Interviewer: A leucine sits at the heart of this site on bacterial dihydrofolate reductase, ringed by side chains from a helical minibinder of 63 residues.

The target reads: MIGLVWAQASNGVIGRDGTLPWHLPEDLKHFRTLTAGTTVLMGRRTWESLPPRFRPLPGRRNLVLSRSQQEGVETFPDLRQALAVASGDVWVIGGAAVYQAALPFADRIVVTEIREAFEGDTRAPELRRPPDSVGDWQESSTGLHYRFLNWDGHSAEKAP

The starting binder reads: SMAETLKEVFEDDPKWYLLYLAINPGLVSKETVQKGEDAYDKNIDDEDKAWDEIIEIVKEAMQ

This is the structural model for those sequences.
């Protein structure tokens, strides 16, 4: 199974200056639970954004897309080569270019939708259809409102 | 407090609490995160003690 996972604001923003423009601890907890014991696949910028103690993310196999070998992690020049060696469940965890490249291969997409809008420089890929399931709105410990959305199957590809 | 509210989210894993602080700049300093990580490592076999020390460090920093 190949899945994509991200959090986005109501206006589609997923990042600003290489970081998240919001504080949503429940999303990190959700991410931890979702990806535990799986393989995570990321671009070089996402790998470099991880704190050294969490590079690699513990309890999961880490794969990095980069033209240059990255120290201490399995590195591949493109998505197809990384997917060829992956086994079991794979979660694509960013960034925007890697999400876009992975859409044609996605069996599942999991999105944390934040009701509030944020300024940012990086946006989620546009999806062709509505989610297959929509969780209830929840209030974060930080006061933000969020819900979980799920797409099951390849019909969640990018809209033309 | 925010420190204790965040602990409730990550109650079963103080490492991920510290990860959250490290990747969300502006909550606490990098030095505070390092102190929390040192407290975790010092108390690897006693999670309750690790939590007590980490929360004290973070509460002081968040004042």
């Amino acid at each position: 199974m190949i899945g994509l996972v991200w959090a986005q604001a109501s206006n589609g923003v997923i990042g600003r200056d290489g970081t998240l423009p919001w504080h949503l601890p429940e999303d990190l907890k959700h991410f931890r639970t979702l990806t535990a014991g799986t393989t995570v696949l990321m671009g070089r910028r996402t790998w470099e954004s991880l704190p050294p103690r969490f590079r690699p993310l513990p309890g999961r196999r880490n794969l990095v897309l980069s033209r240059s070998q990255q120290e201490g992690v399995e590195t591949f020049p493109d998505l197809r080569q990384a997917l060829a060696v992956a086994s079991g469940d794979v979660w694509v965890i960013g960034g925007a270019a890697v999400y876009q490249a992975a859409l044609p291969f996605a069996d599942r997409i999991v999105v944390t939708e934040i009701r509030e809008a944020f300024e940012g420089d990086t946006r989620a890929p546009e999806l062709r259809r509505p989610p297959d399931s929509v969780g209830d709105w929840q209030e974060s410990s930080t006061g933000l409102h969020y819900r979980f959305l799920n797409w099951d199957g390849h019909s969640a590809e990018k809209a033309p | 407090s925010m420190a204790e509210t965040l602990k409730e989210v990550f109650e079963d894993d103080p490492k991920w609490y510290l990860l959250y602080l490290a990747i969300n700049p502006g909550l606490v300093s990098k030095e505070t995160v390092q102190k929390g990580e040192d407290a975790y490592d010092k108390n690897i076999d006693d999670e309750d003690k690790a939590w007590d020390e980490i929360i004290e460090i973070v509460k002081e920093a968040m004042q």

How do the two meet?

Designer: Every structure and binding effect here is computed, not measured. That leucine is the target's Leu28, contacted by the binder's first two helices. The target's Pro25, Pro51 and Phe54 offer more nonpolar surface, while its His23, Arg32 and Arg53 meet polar partners. Each step makes one change to the parent sequence, the best design so far, and is judged against it.

Interviewer: Does Phe10→Leu in the binder's first helix compromise recognition of the target?

Designer: Yes, predicted recognition is compromised. Phe10 rests against the target's Pro25, Leu28 and Lys29. Leucine keeps the first two and adds a backbone hydrogen bond to the target's Arg32, but Lys29 loses touch with both this position and the binder's Val9. Phenylalanine's particular shape probably fits better, so it stays.

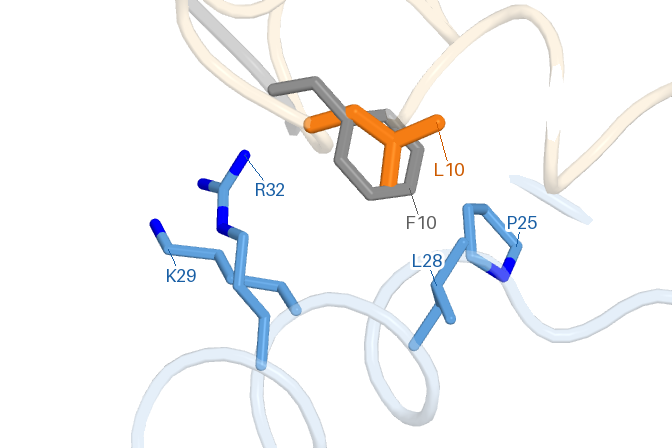
Phe10→Leu beside the target's Pro25, Leu28, Lys29 and Arg32, with the old side chain gray, the new one orange and target residues blue. In every panel, a dashed line is a polar contact in that particular model; the discussion ignores those that don't recur across predictions.

Interviewer: Might the binder's Pro25→Tyr variant be expected to bind more poorly?

Designer: Yes, poorer binding is expected. This loop proline only grazes the target's His23, and tyrosine merely brushes His23 and Thr19. Meanwhile the binder's Asn24 loses His23, and its Ile23 loses the target's Pro51. Proline's rigidity may help hold the loop in place.

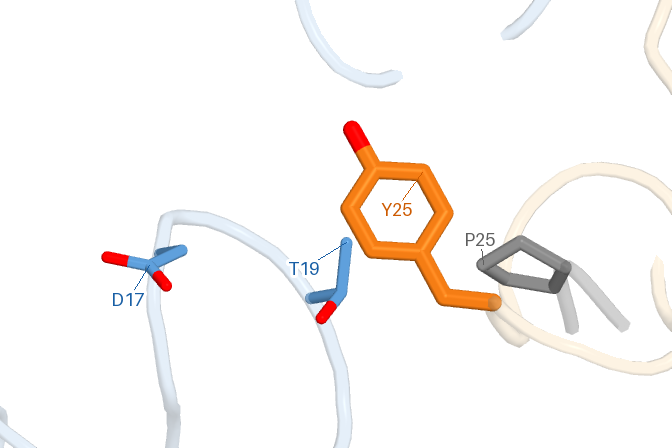
The binder's Pro25→Tyr, with the target's Asp17 and Thr19.

Interviewer: True or false: Phe10→Ile would cost the binder some of its binding.

Designer: True, and the predicted loss is large. Where phenylalanine covers the target's Pro25, Leu28 and Lys29, isoleucine yields no reliable bound arrangement, so there are no new contacts to interpret. Being hydrophobic is apparently not enough here.

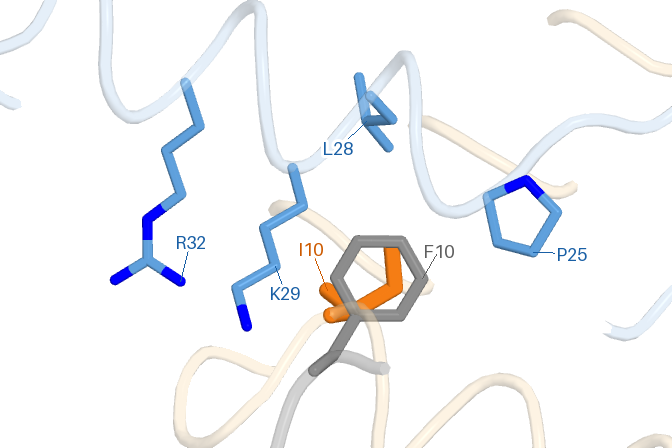
Phe10→Ile, with the target's Pro25, Leu28, Lys29 and Arg32.

Interviewer: Tag Leu19→Glu, in the binder's second helix, as better, worse or a tie.

Designer: Worse, by a wide predicted margin. Leu19 nestles among the target's Leu28, Pro51 and Phe54, and with glutamate the complex cannot be modelled with confidence. The likely trouble is a charge stripped of water among nonpolar groups that cannot compensate it.

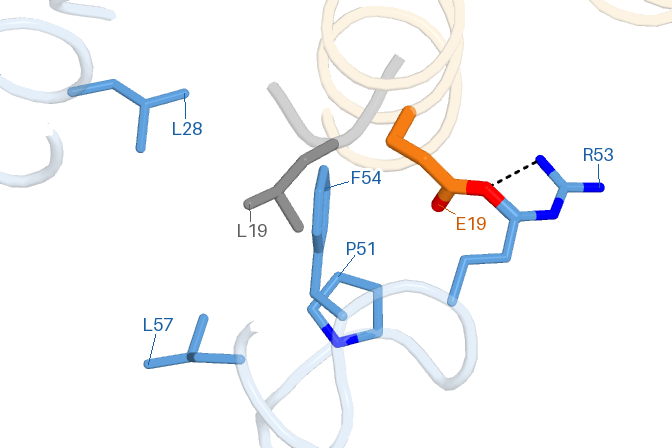
Leu19→Glu, with the target's Leu28, Pro51, Arg53, Phe54 and Leu57.

Interviewer: Tell me plainly whether the binder's Tyr20→Phe helps or harms binding.

Designer: It is predicted to help. Tyrosine lies against the target's Leu24, Pro25 and Leu28 and hydrogen-bonds to the Leu24 backbone. Phenylalanine gives up that bond, keeps the packing and adds the target's His23, while the binder's Lys15 picks up the target's Phe54. Perhaps the bond never repays the cost of taking the hydroxyl out of water. Phe20 enters the parent sequence.

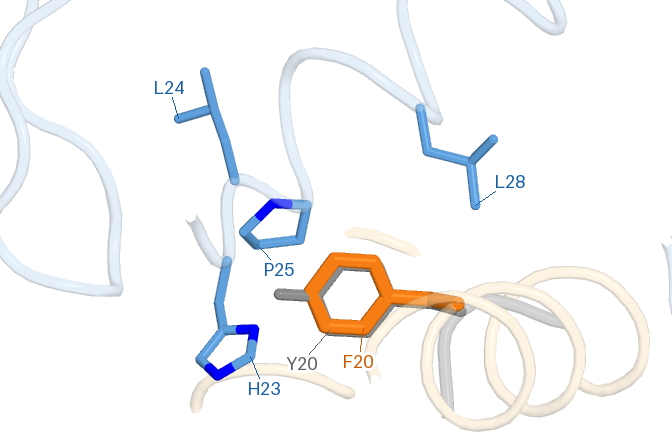
Tyr20→Phe, with the target's His23, Leu24, Pro25 and Leu28.

Interviewer: Does Leu27→Ala in the binder's loop compromise recognition?

Designer: Yes, in the prediction it does. Leucine leans on the target's His23, which alanine can hardly reach. The binder's Pro25 gains a backbone hydrogen bond to His23 as its Asn24 loses a hydrogen bond there. I infer that leucine's nonpolar bulk makes a useful cover for the histidine ring.

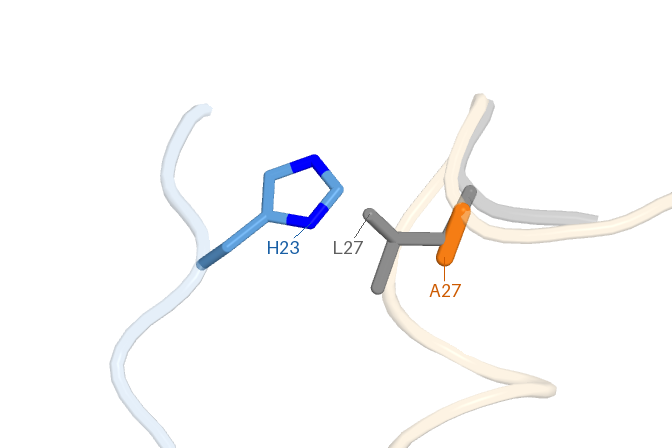
Leu27→Ala beside the target's His23.

Interviewer: Might Leu27→His be expected to bind more poorly?

Designer: Yes, much poorer binding is expected. The new histidine touches the target's His23, as leucine does, and even hydrogen-bonds to it, though the binder's Asn24 again loses its own bond. The contacts don't explain so large a drop, but a polar ring seems a poor substitute. Leu27 remains.

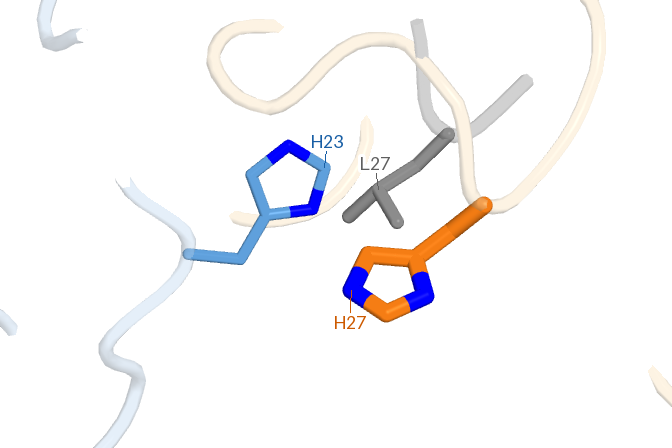
Leu27→His beside the target's His23.

Interviewer: True or false: Phe10→Met would cost the binder some binding.

Designer: True, a great deal of predicted binding is lost. Methionine keeps the target's Pro25 and Leu28 but misses Lys29, and the binder's Ile23 comes away from Leu28. A flexible chain presumably cannot reproduce the fit of phenylalanine's flat ring.

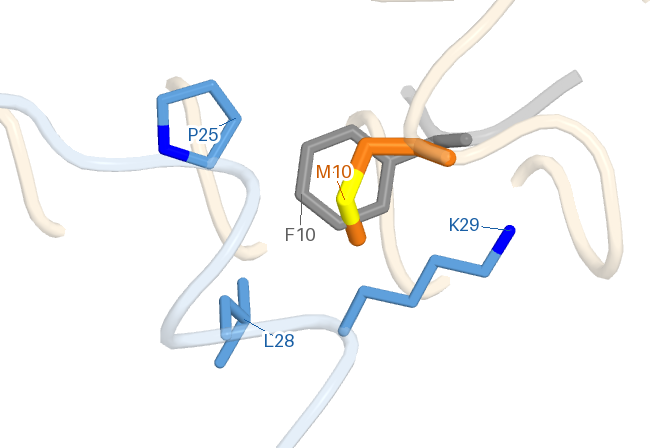
Phe10→Met, with the target's Pro25, Leu28 and Lys29.

Interviewer: Better, worse or a tie for Glu37→Leu in the binder's third helix?

Designer: Better, as modelled. Glutamate touches the target's Arg53 and forms a salt bridge with it. Leucine forfeits the bridge, but still lies along Arg53 and also reaches the target's Phe54. Elsewhere the binder's Asp13 gains a salt bridge to the target's Arg32. Covering an aromatic ring may be worth more than this charge pair. Leu37 is carried forward.

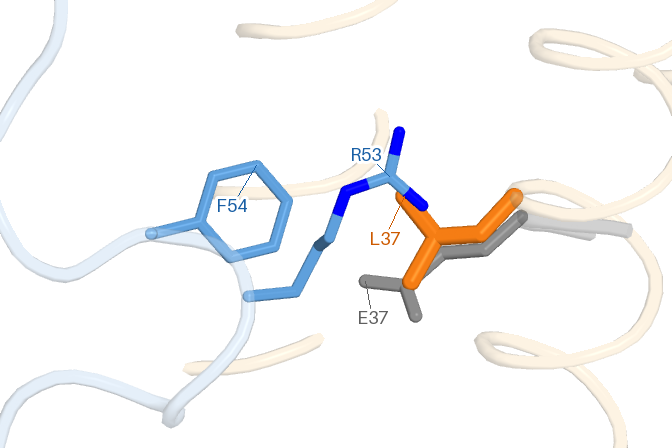
Glu37→Leu, with the target's Arg53 and Phe54.

Interviewer: Plainly, does Leu6→Ile in the binder's first helix help or harm?

Designer: Neither, really, by the prediction. Both side chains sit against the target's Pro25, and nothing else changes among the contacts. This spot seems indifferent to where the side chain branches. The parent sequence keeps leucine.

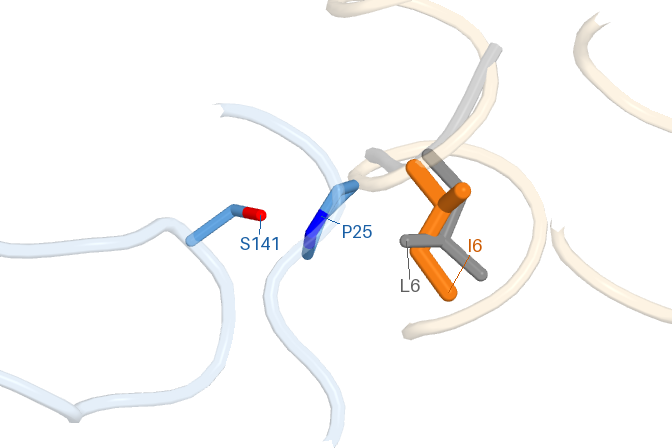
Leu6→Ile, with the target's Pro25 and Ser141.

Interviewer: Does Asn24→Glu in the binder's loop compromise recognition?

Designer: Yes, computed recognition suffers. Asparagine and glutamate both touch the target's His23 and hydrogen-bond to it, so the contacts don't account for the difference. Extra length or negative charge may be unwelcome here.

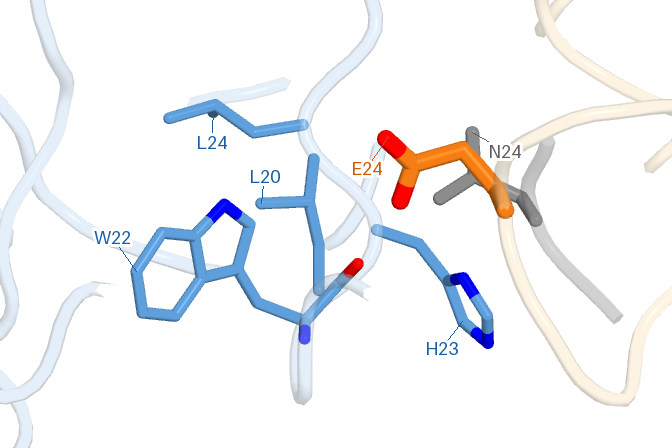
Asn24→Glu, with the target's Leu20, Trp22, His23 and Leu24.

Interviewer: Might Val9→Trp in the binder's first helix be expected to bind more poorly?

Designer: Yes, far poorer binding is expected. Tryptophan keeps valine's contacts with the target's Pro25, Glu26 and Lys29, but the backbone hydrogen bond to Lys29 disappears. Farther off, the binder's Ala22 leaves the target's Pro51, while its Lys15 and Leu18 gain contacts with the target's Arg53 and Phe54, respectively. That suggests the bulky ring nudges the binder into a less favorable position.

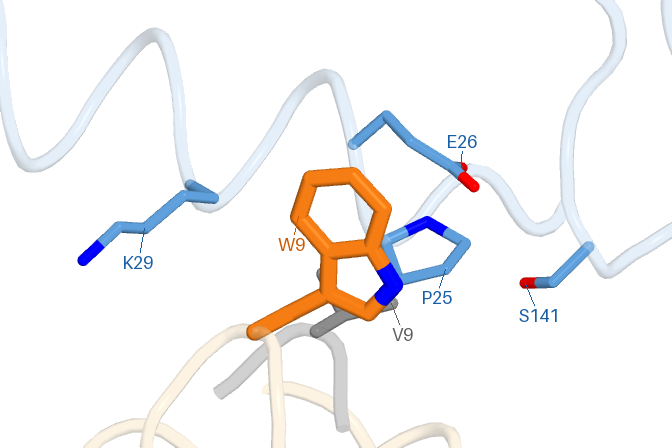
Val9→Trp, with the target's Pro25, Glu26, Lys29 and Ser141.

Interviewer: True or false: Asn24→Ser would cost the binder some binding.

Designer: False; it gains predicted binding. Serine stays against the target's His23 without asparagine's hydrogen bond, so that bond is dispensable. The contacts show no gain to explain this, but taken with the glutamate result, a small side chain may suit the loop best. Ser24 joins the parent sequence.

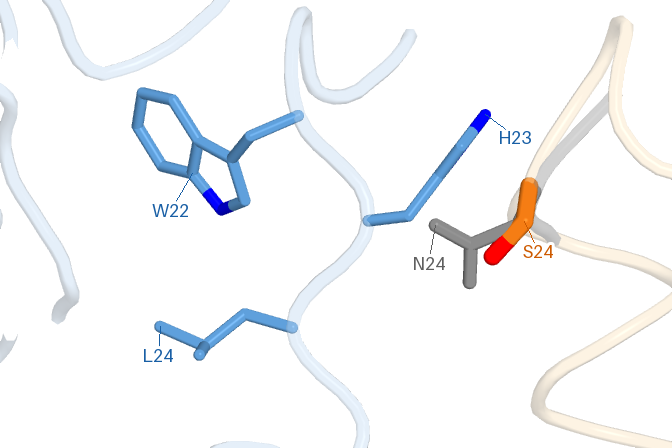
Asn24→Ser, with the target's Trp22, His23 and Leu24.

Interviewer: How would you tag the binder's Thr5→Lys: better, worse or a tie?

Designer: A predicted tie. Threonine only skims the target's Ser141 in the current parent sequence, and lysine does the same. This far out on the rim, the added charge probably stays in water. Thr5 is retained.

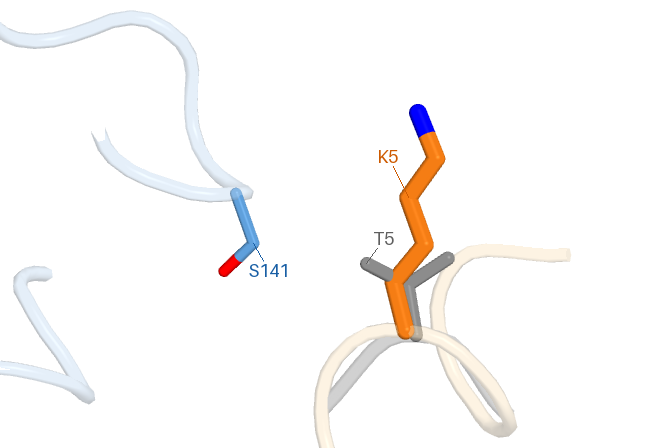
Thr5→Lys near the target's Ser141.

Interviewer: Tell me plainly whether Lys15→Leu in the binder's second helix helps or harms.

Designer: It helps, according to the prediction. Lysine touches the target's Phe54 but brings a positive charge close to its Arg53. Leucine keeps Phe54 and reaches the target's Pro58, which the binder's Trp16 gives up. Relief of repulsion and a better nonpolar match could both contribute, and this change cannot separate them. Leu15 goes into the parent sequence.

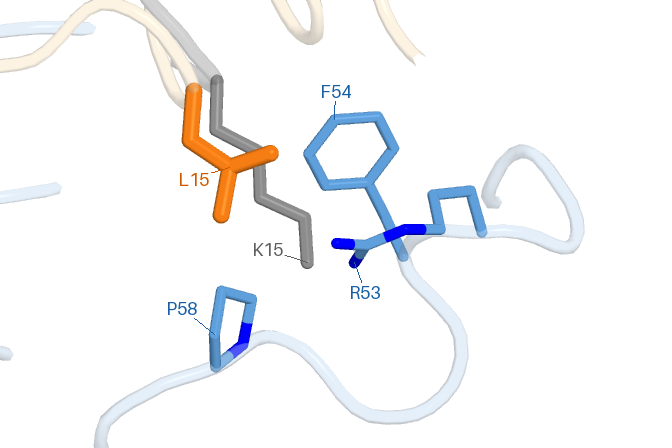
Lys15→Leu, with the target's Arg53, Phe54 and Pro58.

Interviewer: Does Asp13→Asn, in the loop after the binder's first helix, compromise recognition?

Designer: No, predicted recognition is about the same. Aspartate lies against the target's Arg32 and forms a salt bridge, whereas neutral asparagine scarcely meets it. The binder's neighboring Asp12 also pairs with that arginine, which may cushion the loss. Asp13 stays.

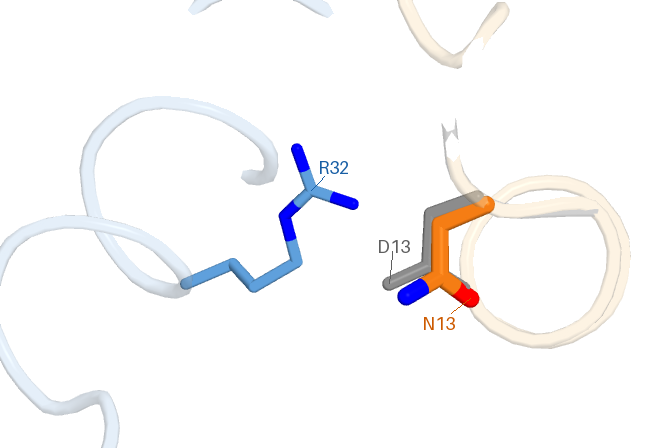
Asp13→Asn beside the target's Arg32.

Interviewer: Might the Phe10→Tyr variant be expected to bind more poorly?

Designer: Yes, poorer binding is expected. Tyrosine preserves the contacts with the target's Pro25, Leu28 and Lys29 and adds a hydrogen bond to the Pro25 backbone, so the contacts alone don't explain it. As at binder position 20, the hydroxyl may cost more to accommodate than its bond returns. Phe10 is kept.

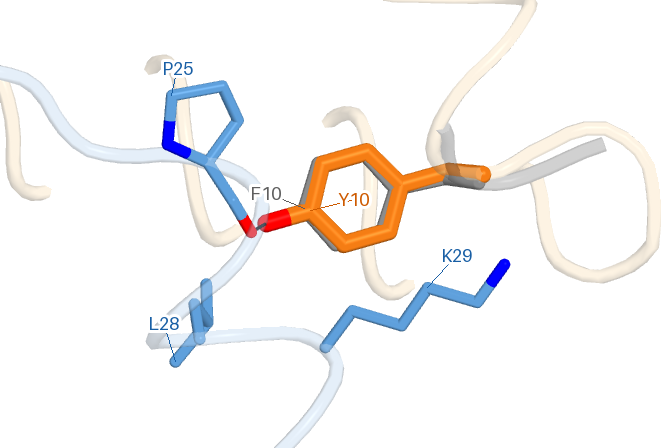
Phe10→Tyr, with the target's Pro25, Leu28 and Lys29.

Interviewer: Which design comes out best overall?

Designer: The one carrying Tyr20→Phe, Glu37→Leu, Asn24→Ser and Lys15→Leu. It is predicted to bind far better than the start, and its interface is modelled with confidence.

Its sequence is: SMAETLKEVFEDDPLWYLLFLAISPGLVSKETVQKGLDAYDKNIDDEDKAWDEIIEIVKEAMQ

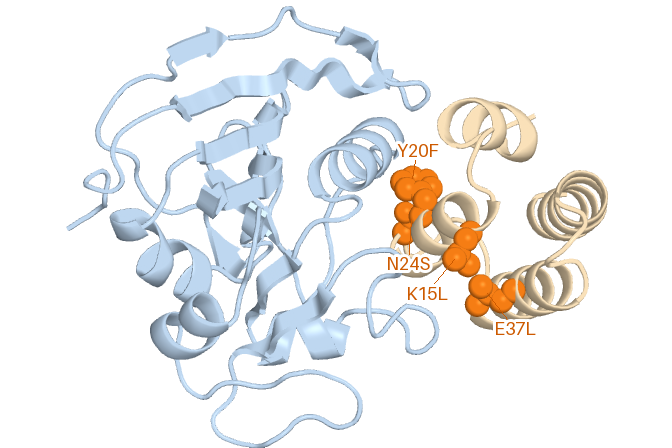
The final complex, with the target pale blue, the binder pale orange and the side chains that differ from the start as orange spheres.

Interviewer: What does this target want from a binder?

Designer: The predictions favor a closely fitted nonpolar face around the target's Leu28, made of the binder's Phe10, Trp16, Leu19, Phe20 and Ile23, although Trp16 and Ile23 are never varied. Phenylalanine beats every alternative tried at position 10, and beats tyrosine at 20. Leucines at binder positions 15 and 37 extend that face around the target's Phe54. Beside the target's His23, the preference is for a small serine at binder position 24, proline at 25 and leucine at 27.

The rim looks more forgiving, with similar predicted binding after the changes at binder positions 5, 6 and 13. The binder's Asp12 and Asp41 pair with the target's Arg32 and Arg53, respectively, though their worth is untested.

The predictions argue against a charge at binder position 19, a bulky ring in place of its compact Val9, and lysine at 15 beside the target's Arg53. They also caution against choosing a polar side chain just for its hydrogen bond or salt bridge, since at binder positions 10, 20, 27 and 37 a nonpolar one fares better without it.